Mutating a nanobody against a DeoR family transcriptional regulator

The target is a DeoR family transcriptional regulator from Bacillota.

Target sequence: MLPAERRQFILDELYRNKAVAVNELAQQLDVTPMTIRRDLQLLEENGLVEKSHGGAILTESLVKEATYHNRKLVHIEEKQRMAEAALPLIESSMSLYIDAGTTNYELAVVMAKRPWDDLTVVTNDLAIAQVLTSVSGIEVIMLGGHIDAESDSSCGVFATHMVKQMHFDISFLGTQAITPDWRIMTANSEKIDVKRACVAASDKNILLADHSKFKKHKLYYIFDMWLLDMVISDYCAEAAEQQLFEEHQITFIHV

Starting nanobody, numbered sequentially along the chain: QVQLQESGGGLVQAGGSLRLSCAASGNVLKNSTMGWYRQAPGKERELVASIILERFTYYADSVKGRFTISRDNAKNTVYLQMNSLKPEDTAVYYCAARVKDYEYASGGIVYVKIYWGQGTQVTVSS

Computed backbone of the complex, before any changes:
Amino acid sequence: MLPAERRQFILDELYRNKAVAVNELAQQLDVTPMTIRRDLQLLEENGLVEKSHGGAILTESLVKEATYHNRKLVHIEEKQRMAEAALPLIESSMSLYIDAGTTNYELAVVMAKRPWDDLTVVTNDLAIAQVLTSVSGIEVIMLGGHIDAESDSSCGVFATHMVKQMHFDISFLGTQAITPDWRIMTANSEKIDVKRACVAASDKNILLADHSKFKKHKLYYIFDMWLLDMVISDYCAEAAEQQLFEEHQITFIHV
Amino acid sequence: QVQLQESGGGLVQAGGSLRLSCAASGNVLKNSTMGWYRQAPGKERELVASIILERFTYYADSVKGRFTISRDNAKNTVYLQMNSLKPEDTAVYYCAARVKDYEYASGGIVYVKIYWGQGTQVTVSS
């Protein structure tokens, strides 16, 4: 079992049982307790779990978010469905912004499966840039600035300044949390201005967010969901919620 | 100000067809999500179809395969082709434009306004 597969098993077990124990995981996975402790330490450092004596529990933090590597381990099938639903929006000769995130990474993966003609992609995500730079017909522009090690993405004043000099047909955005009152939130204050600038620079703004982002809080407000044109998600909206999206003329695509 | 003017409504037999038109003022078509909504008596207004960008279309499940939204940028007009009409399609149909703008020089405040047409009656007799 690869380390990433083992960590996904631990997270799945944690979501199912609300807690995990080192010795039980070691026995189930046929590894040493030390191996499990290292996995839990990595998951805790990335904001996914809270260690306890002999195990771990799920964390709810306003100021922490899991690292890029660990977010790739979670909700993969949902992210792939969201990416496939977003792909038809993209046409050759467009200019795109693709925001950092493991959900948008899956969009980049499906984009890379075919050639394009004269497509320009701007991104602040190192992994997205790397995937797309080898694709026929895509020109990639990587935003400069400070690289946040937890998200492997550029942020801050230089990244924001670059975006302000640009115009996009579409931005594909991610989020860490959508509140019950439909506010887009982040745990990282350096992401606020870049995301606001991307929304302002784009003709259409499309959010890809899996269900786990809904009805959550983080410390920093970015903007209201009502500024978006489309949301693509596996979130099961209630009838009243769907009516609200329609009243604001937001297209909500359930996958 | 954006002005939207619907036309093409009327009375039609079940199984028939109608084509609704929505003429938009100014530059709204390029910068807007355009949509058709309907409101049957005693019901909430519901989305029927929308067109985002030049080619991405979305349809309510109740009309998929029967209705087609399209735009003609040269005529600044959005269309709803309605085929295989059913009595339950009877409603007032509204054109709507979602216009996004921002005051970049004043700090980049983004805002959204939704403009509605007056509506056109579609009546499908059994």
């Amino acid at each position: 079992m690869l380390p990433a597969e083992r960590r996904q098993f631990i997270l799945d077990e944690l979501y199912r049982n609300k807690a995990v124990a080192v010795n039980e995981l070691a026995q189930q996975l046929d590894v040493t307790p030390m191996t499990i402790r290292r996995d839990l330490q990595l998951l805790e450092e990335n904001g996914l779990v809270e260690k306890s004596h002999g195990g771990a529990i799920l964390t709810e933090s306003l100021v922490k978010e899991a690292t890029y590597h660990n977010r790739k381990l979670v909700h993969i099938e949902e992210k792939q469905r969201m990416a496939e639903a977003a792909l038809p929006l993209i046409e050759s000769s467009m200019s795109l912004y693709i925001d950092a995130g493991t959900t948008n990474y899956e969009l980049a993966v499906v984009m890379a499966k075919r050639p394009w003609d004269d497509l320009t992609v701007v991104t602040n995500d190192l992994a997205i840039a790397q995937v797309l730079t080898s694709v026929s017909g895509i020109e990639v522009i990587m935003l400069g600035g400070h690289i946040d090690a937890e998200s492997d993405s550029s942020c801050g004043v230089f990244a924001t300044h670059m975006v302000k000099q640009m115009h996009f047909d579409i931005s594909f955005l991610g989020t860490q949390a959508i509140t019950p009152d439909w506010r887009i939130m982040t745990a990282n204050s350096e992401k606020i201005d870049v995301k606001r600038a991307c929304v302002a620079a784009s003709d259409k703004n499309i959010l890809l967010a899996d269900h786990s982002k809904f009805k959550k809080h983080k410390l920093y407000y970015i903007f209201d969901m009502w500024l978006l044109d489309m949301v693509i998600s596996d979130y099961c909206a209630e009838a009243a919620e769907q009516q609200l999206f329609e009243e604001h003329q937001i297209t909500f695509i359930h996958v | 100000q954006v002005q939207l003017q619907e036309s093409g409504g009327g009375l039609v037999q079940a199984g028939g067809s109608l084509r609704l038109s929505c003429a938009a003022s100014g530059n709204v078509l390029k910068n807007s999500t355009m949509g058709w909504y309907r409101q049957a008596p005693g019901k909430e207004r519901e989305l029927v179809a929308s067109i985002i960008l030049e080619r991405f279309t979305y349809y309510a499940d109740s009309v998929k395969g029967r209705f087609t939204i399209s735009r003609d940028n040269a005529k600044n007009t959005v269309y709803l082709q309605m085929n295989s009409l059913k009595p339950e399609d009877t409603a007032v149909y509204y054109c709507a434009a979602r216009v996004k703008d921002y005051e970049y020089a004043s700090g980049g405040i983004v805002y959204v306004k939704i403009y509605w047409g007056q509506g056109t009656q579609v009546t499908v007799s059994s």

Every structure and binding effect described here comes from computer prediction, and none has been measured.

The first design carries Arg98Lys in the binder's CDR3. Arg98 hydrogen-bonds to the backbone of target Trp226, Leu227 and Leu228, forms a salt bridge with Asp229 and rests against Gln249. Should this variant bind worse than the starting nanobody, our initial reference? Prediction: no, it should bind better. Lysine gives up Leu227 and the salt bridge but reaches the backbone of His248, while binder Thr33 picks up Asp229. Its compact charged tip probably suits this cluster of backbone oxygens. The design becomes the reference.

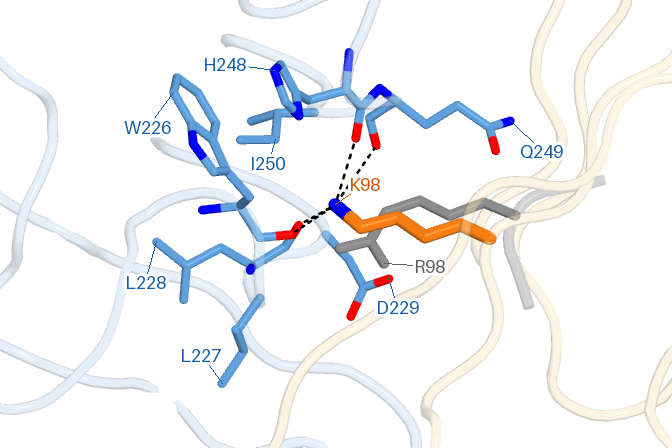
Arg98Lys beside target Trp226, Leu228, Asp229 and His248, with the old side chain gray, the new one orange and target residues blue. Each close-up shows one of several predicted models, with close polar atoms joined by dashes; a bond that most other predictions lack is treated as absent in the text.

Also in CDR3, Ala96 only grazes target Gln249. Is Ala96Ile tolerated without loss of affinity? Prediction: no, much affinity is lost. Isoleucine packs against Gln249, but binder Ile52 and Tyr58 both come away from target Thr251, and Ile52 loses a hydrogen bond to Lys204. The added bulk seems to shift how the nanobody sits. Alanine stays.

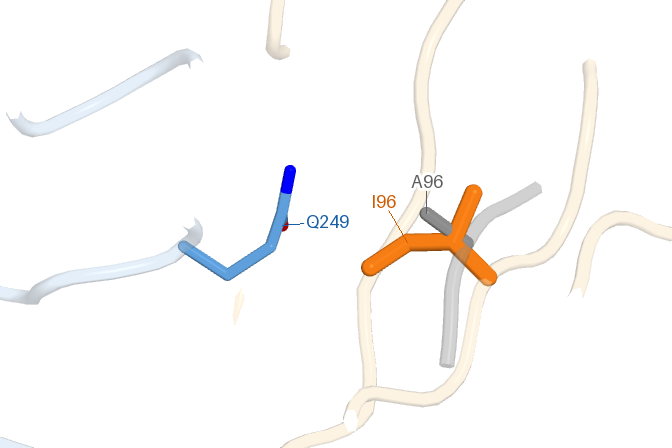
Ala96Ile next to target Gln249.

Gly108, further along CDR3, makes only glancing contact with target Arg196. Is the Gly108Tyr variant expected to keep, gain or lose binding? Prediction: it is likely to keep it. The tyrosine finds no steady partner, and neighboring binder Ile109 slips off Arg196. The ring probably lies clear of the interface, and the reference is unchanged.

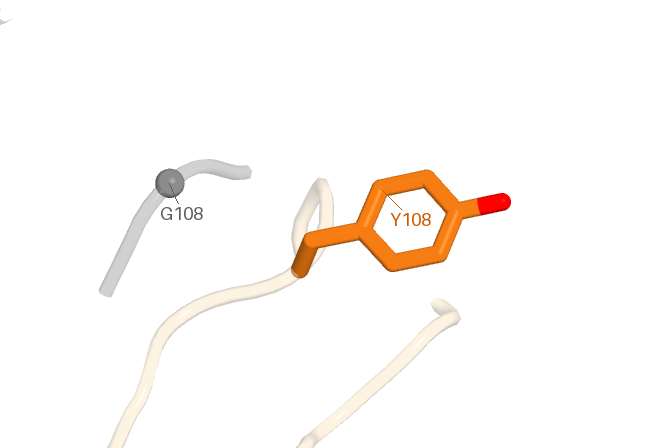
Gly108Tyr, with the old binder laid onto the new pose and no target residue near enough to draw.

The binder's Tyr111, in the same loop, brushes target Leu227. True or false: Tyr111Val would cost some binding. Prediction: false, binding is retained. Valine touches Leu227 just as lightly, suggesting that the aromatic ring adds little to the interface. With no gain, the mutation is not carried forward.

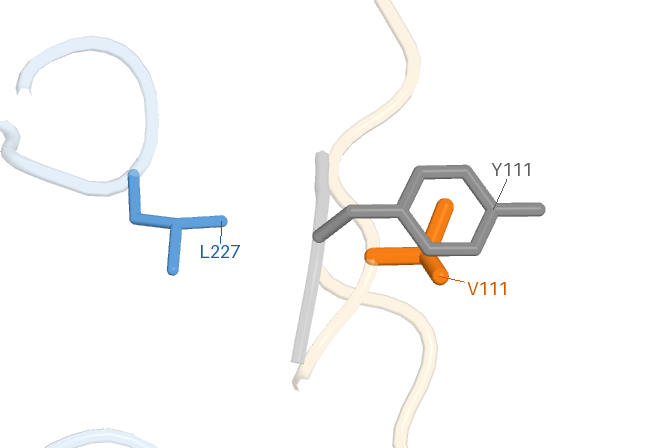
Tyr111Val near target Leu227.

Its CDR3 neighbor Val110 packs against target Ala200 and Leu227. Would the Val110Leu variant bind better or worse than the reference? Prediction: neither, it is about the same. Leucine keeps both partners and extends to Arg196 and Val199, but binder Ile109 loses its contact with Arg196. One contact may simply be replacing another, and valine stays.

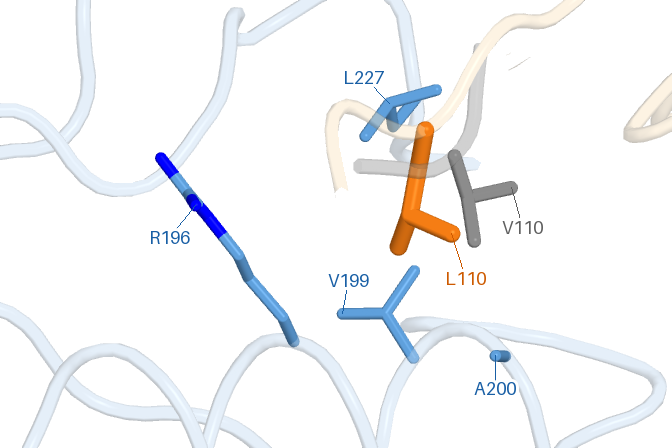
Val110Leu among target Arg196, Val199, Ala200 and Leu227.

The next design returns to binder Ala96, at the edge of target Gln249. Is the Ala96Leu variant a stronger binder? Prediction: no, it is a much weaker one. Leucine packs on Gln249, but binder Ile114 loses contact with that residue, and the backbone of Lys98 no longer bonds to it. The Ile52 bond to target Lys204 also goes. Two differently branched side chains give the same result, so size is the likely problem, and Ala96 remains.

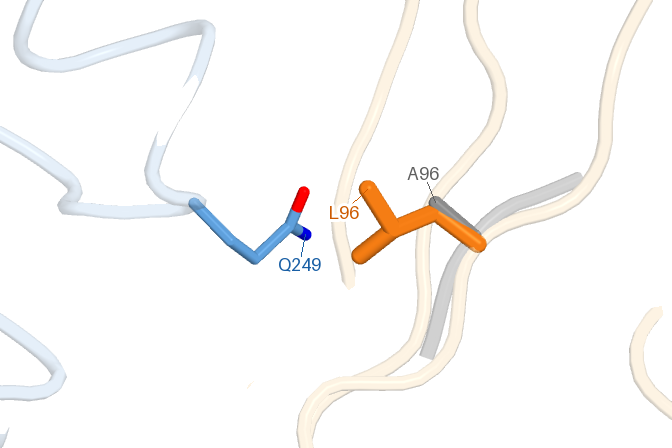
Ala96Leu next to target Gln249.

In CDR2, Ile52 packs against target Lys204 and Thr251, and its backbone hydrogen-bonds to Lys204. Should we expect Ile52Trp to bind worse than the reference? Prediction: yes, far worse. Tryptophan touches Asp169 and Lys204 but loses Thr251 and the hydrogen bond. Binder Leu53 and Phe56 also part from target Leu89 and Met230, respectively. The large ring probably stops CDR2 from settling on this hydrophobic surface, so isoleucine is kept.

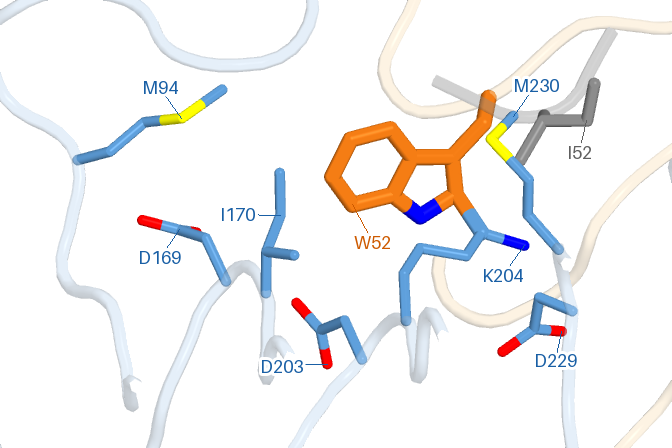
Ile52Trp with target Asp169, Lys204 and Met230 among the surrounding residues.

Back in CDR3, Gly108 lies just within reach of target Arg196. Is Gly108Thr tolerated without loss of affinity? Prediction: yes, with affinity about unchanged. Like tyrosine, threonine makes no lasting target contact. Binder Arg55 stops packing on target Glu91, at no apparent cost. Position 108 looks permissive, and the reference keeps its glycine.

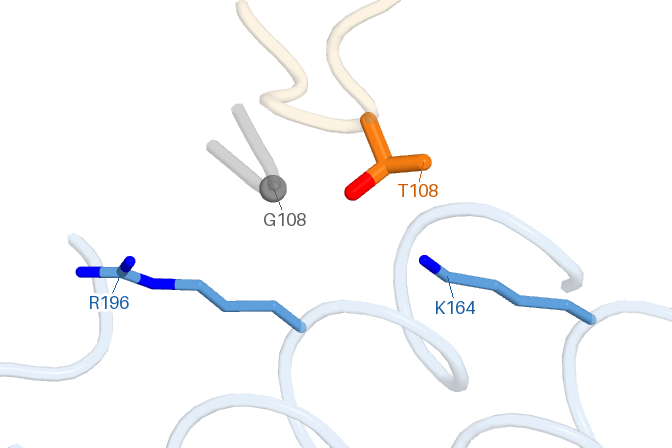
Gly108Thr near target Lys164 and Arg196.

Lys100 in CDR3 hydrogen-bonds to the backbone of target Val199 and Ser202, where a helix runs into a loop. Would you expect Lys100Tyr to keep, gain or lose binding? Prediction: it is likely to lose a great deal. Tyrosine abandons those partners to pack and hydrogen-bond with Leu227 and Asp229. Exposed backbone oxygens at the end of a helix welcome positive charge, and a neutral ring probably cannot make up for its loss. Lysine stays.

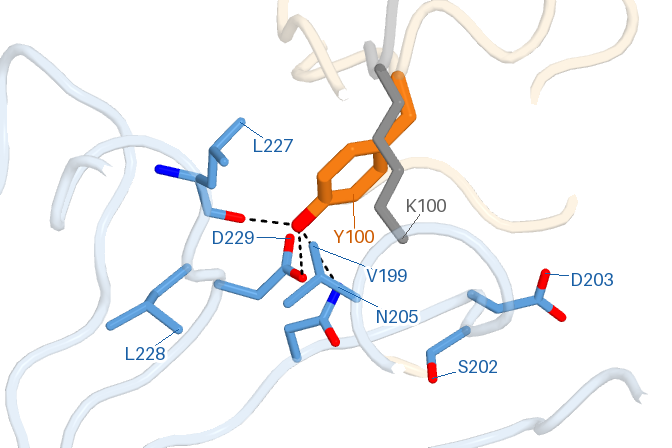
Lys100Tyr with target Val199, Ser202, Leu227 and Asp229.

Gly107, another CDR3 residue, skims target Arg196. True or false: Gly107Tyr would cost the binder some of its binding. Prediction: false, binding holds about level. The tyrosine has no steady contact with the target, so this stretch of loop appears to have room for a ring but no use for one. The mutation is set aside.

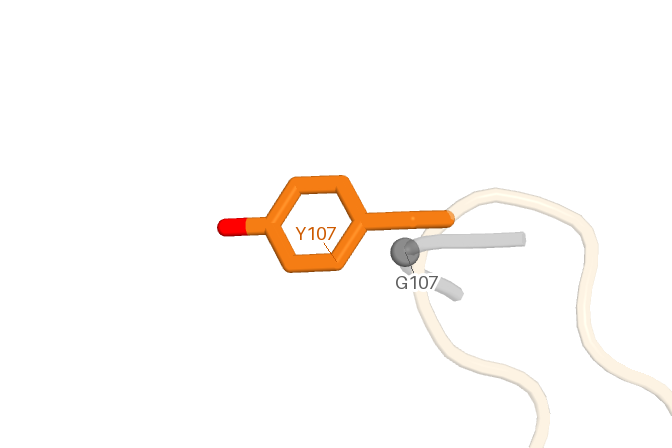
Gly107Tyr, with no target residue close enough to appear.

Consider binder Lys100 again, with its bonds to the backbone of target Val199 and Ser202. Would Lys100Gly bind better or worse than the reference? Prediction: far worse. The complex cannot be modelled with confidence, so there are no new contacts to interpret. Both glycine and tyrosine remove the charged tip, which suggests that it helps anchor CDR3. Lys100 is retained.

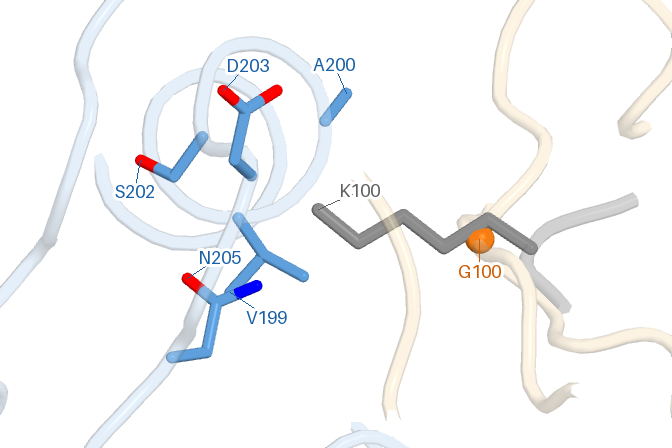
Lys100Gly beside target Val199, Ala200 and Ser202.

Nearby, binder Lys98 bonds to the backbone of target Trp226, Leu228 and His248 and also engages Gln249. Is the Lys98Asn variant a stronger binder? Prediction: no, it is far weaker. Again, no reliable binding arrangement emerges. Asparagine can donate hydrogen bonds, but it is short and uncharged, whereas lysine and arginine both offer reach and positive charge. That difference is the likely cause, and the reference stands.

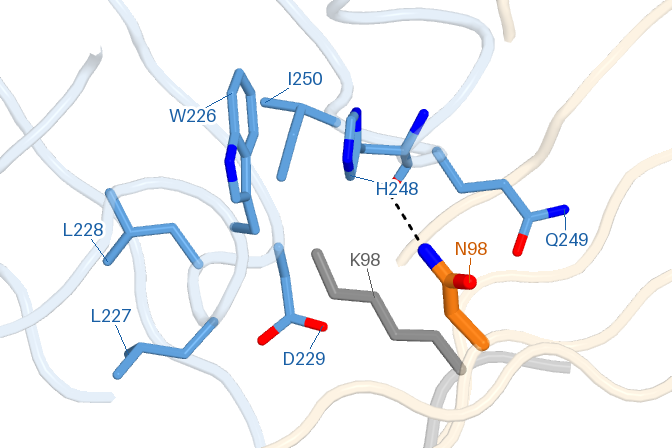
Lys98Asn with target Trp226, Leu228, His248 and Gln249.

Ile109 in CDR3 rests against target Arg196. Should the Ile109Leu variant bind worse than the reference? Prediction: no, it should bind better. Leucine keeps Arg196 and adds Phe223 and Leu227. The two side chains are the same size, but leucine branches further from the backbone, which probably lets it reach into this hydrophobic patch. The new reference carries Arg98Lys + Ile109Leu.

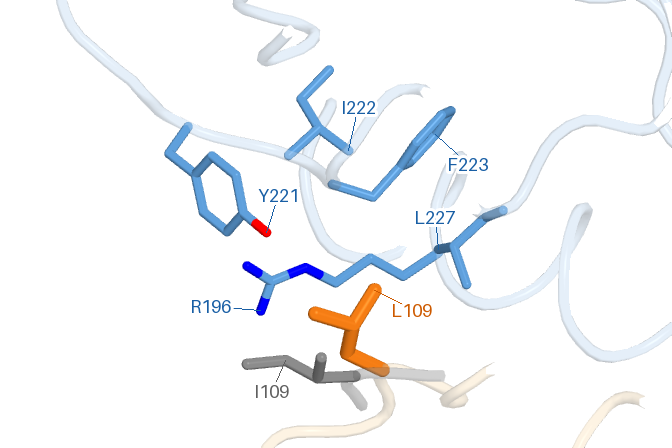
Ile109Leu with target Arg196, Phe223 and Leu227.

The binder's Tyr102, also in CDR3, hydrogen-bonds to the backbone of target Ala200. Is Tyr102Lys tolerated without loss of affinity? Prediction: yes, affinity is much the same. Lysine preserves that bond and adds a salt bridge with Asp203. The pairing may yield little because water competes for both charges. Tyrosine stays.

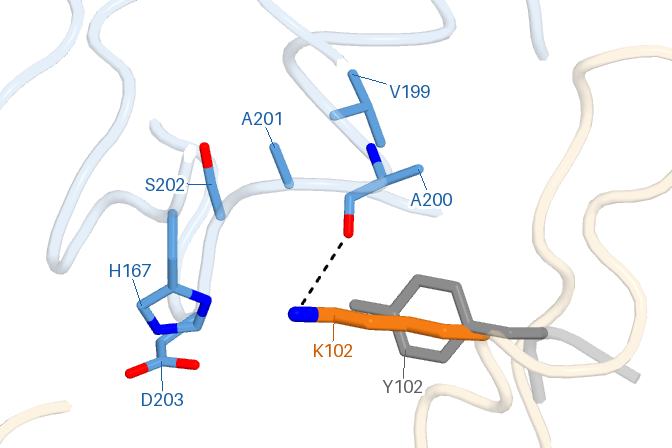
Tyr102Lys near target Ala200 and Asp203.

In CDR2, Arg55 now bonds to the backbone of target Pro88, packs on Glu91 and forms a salt bridge with it. Is Arg55His expected to keep, gain or lose binding? Prediction: it is likely to gain. Histidine bonds to the backbone of Leu89 and both packs and hydrogen-bonds with Glu91, although binder Tyr102 loses its bond to target Ala200. A shorter, less flexible side chain may fit this spot more neatly, even without a salt bridge. The reference becomes Arg98Lys + Ile109Leu + Arg55His.

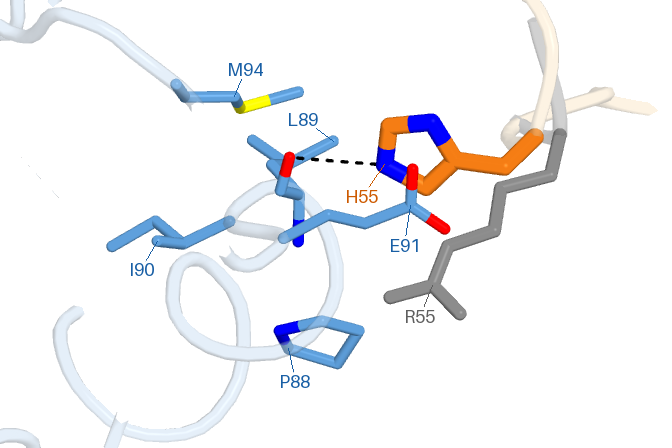
Arg55His beside target Pro88, Leu89 and Glu91.

Tyr58, also in CDR2, lies against target Thr251 and Ile253 on a strand. True or false: Tyr58Asn would cost some binding. Prediction: false, binding is roughly retained. Asparagine keeps only Thr251. Binder Glu44, Leu47 and His55 each lose a contact, while Tyr102 gains one with target Ala200. These changes do not readily explain the level result, and the mutation is not adopted.

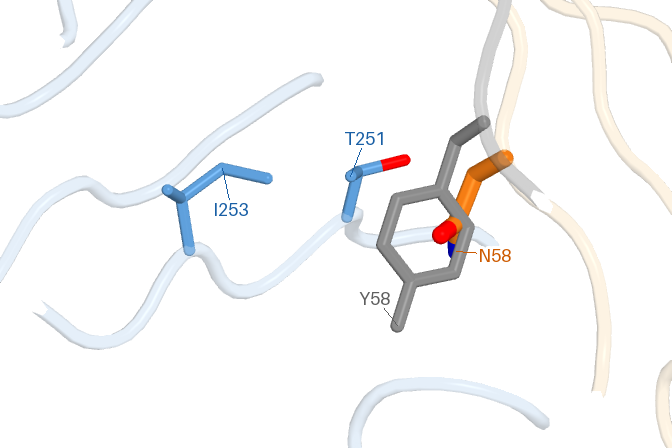
Tyr58Asn next to target Thr251 and Ile253.

Binder Lys98 still holds the backbone of target Trp226, Leu228 and His248 and touches Gln249. Would Lys98Arg, restoring the original residue, bind better or worse than the reference? Prediction: worse. Arginine keeps these partners and adds Leu227 and a salt bridge with Asp229. However, binder Thr33 loses Asp229, Gly107 loses a backbone bond to target Arg196, and Leu109 leaves Phe223. The broader tip seems to gain local contacts at the expense of the wider fit, consistent with the first design. Lysine stays.

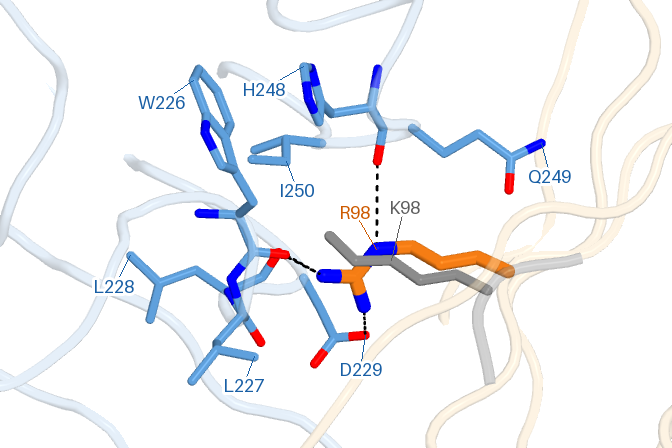
Lys98Arg with target Trp226, Leu227, Leu228, Asp229 and His248.

The best design overall is Arg98Lys + Ile109Leu + Arg55His. It has a confidently modelled interface and is predicted to bind far better than the starting nanobody.

Final sequence: QVQLQESGGGLVQAGGSLRLSCAASGNVLKNSTMGWYRQAPGKERELVASIILEHFTYYADSVKGRFTISRDNAKNTVYLQMNSLKPEDTAVYYCAAKVKDYEYASGGLVYVKIYWGQGTQVTVSS

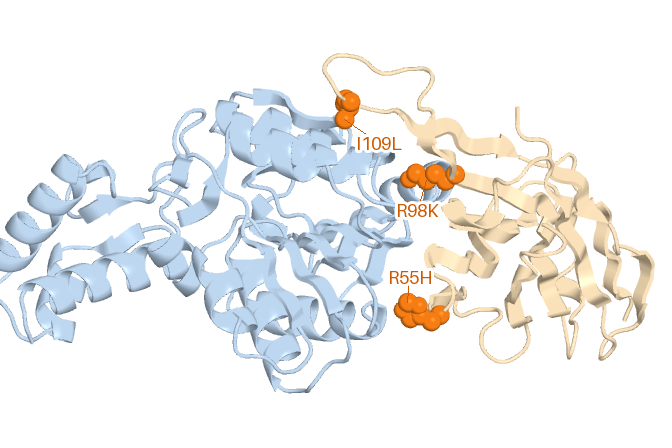
The whole final complex, with the target pale blue, the binder pale orange and the side chains that differ from the start as orange spheres.

What does this target want from a binder? Above all, the predictions favor long, positively charged side chains at binder positions 98 and 100. The first meets the backbone of target Trp226, Leu228 and His248, where lysine does better than arginine. The second meets the backbone of Val199 and Ser202. Every neutral replacement tried at either position brings a large predicted loss.

Around these anchors, the predictions favor leucine at 109 for the target's Phe223 and Leu227 patch, and histidine at 55 for Leu89 and Glu91. They favor a small alanine at 96 beside Gln249, and a moderately sized isoleucine at 52, which in the final model packs on Met230 and Thr251. Binder Leu53 and Phe56 add hydrophobic packing, and framework Tyr37 and Leu47 meet target Glu246, though none of these is tested by mutation.

The models argue against adding bulk at 52 or 96, and the substitutions tried at 58, 102, 107, 108, 110 and 111 make little predicted difference. They also warn against valuing a salt bridge or an extra contact for its own sake, since a side chain can gain partners while its neighbors lose theirs.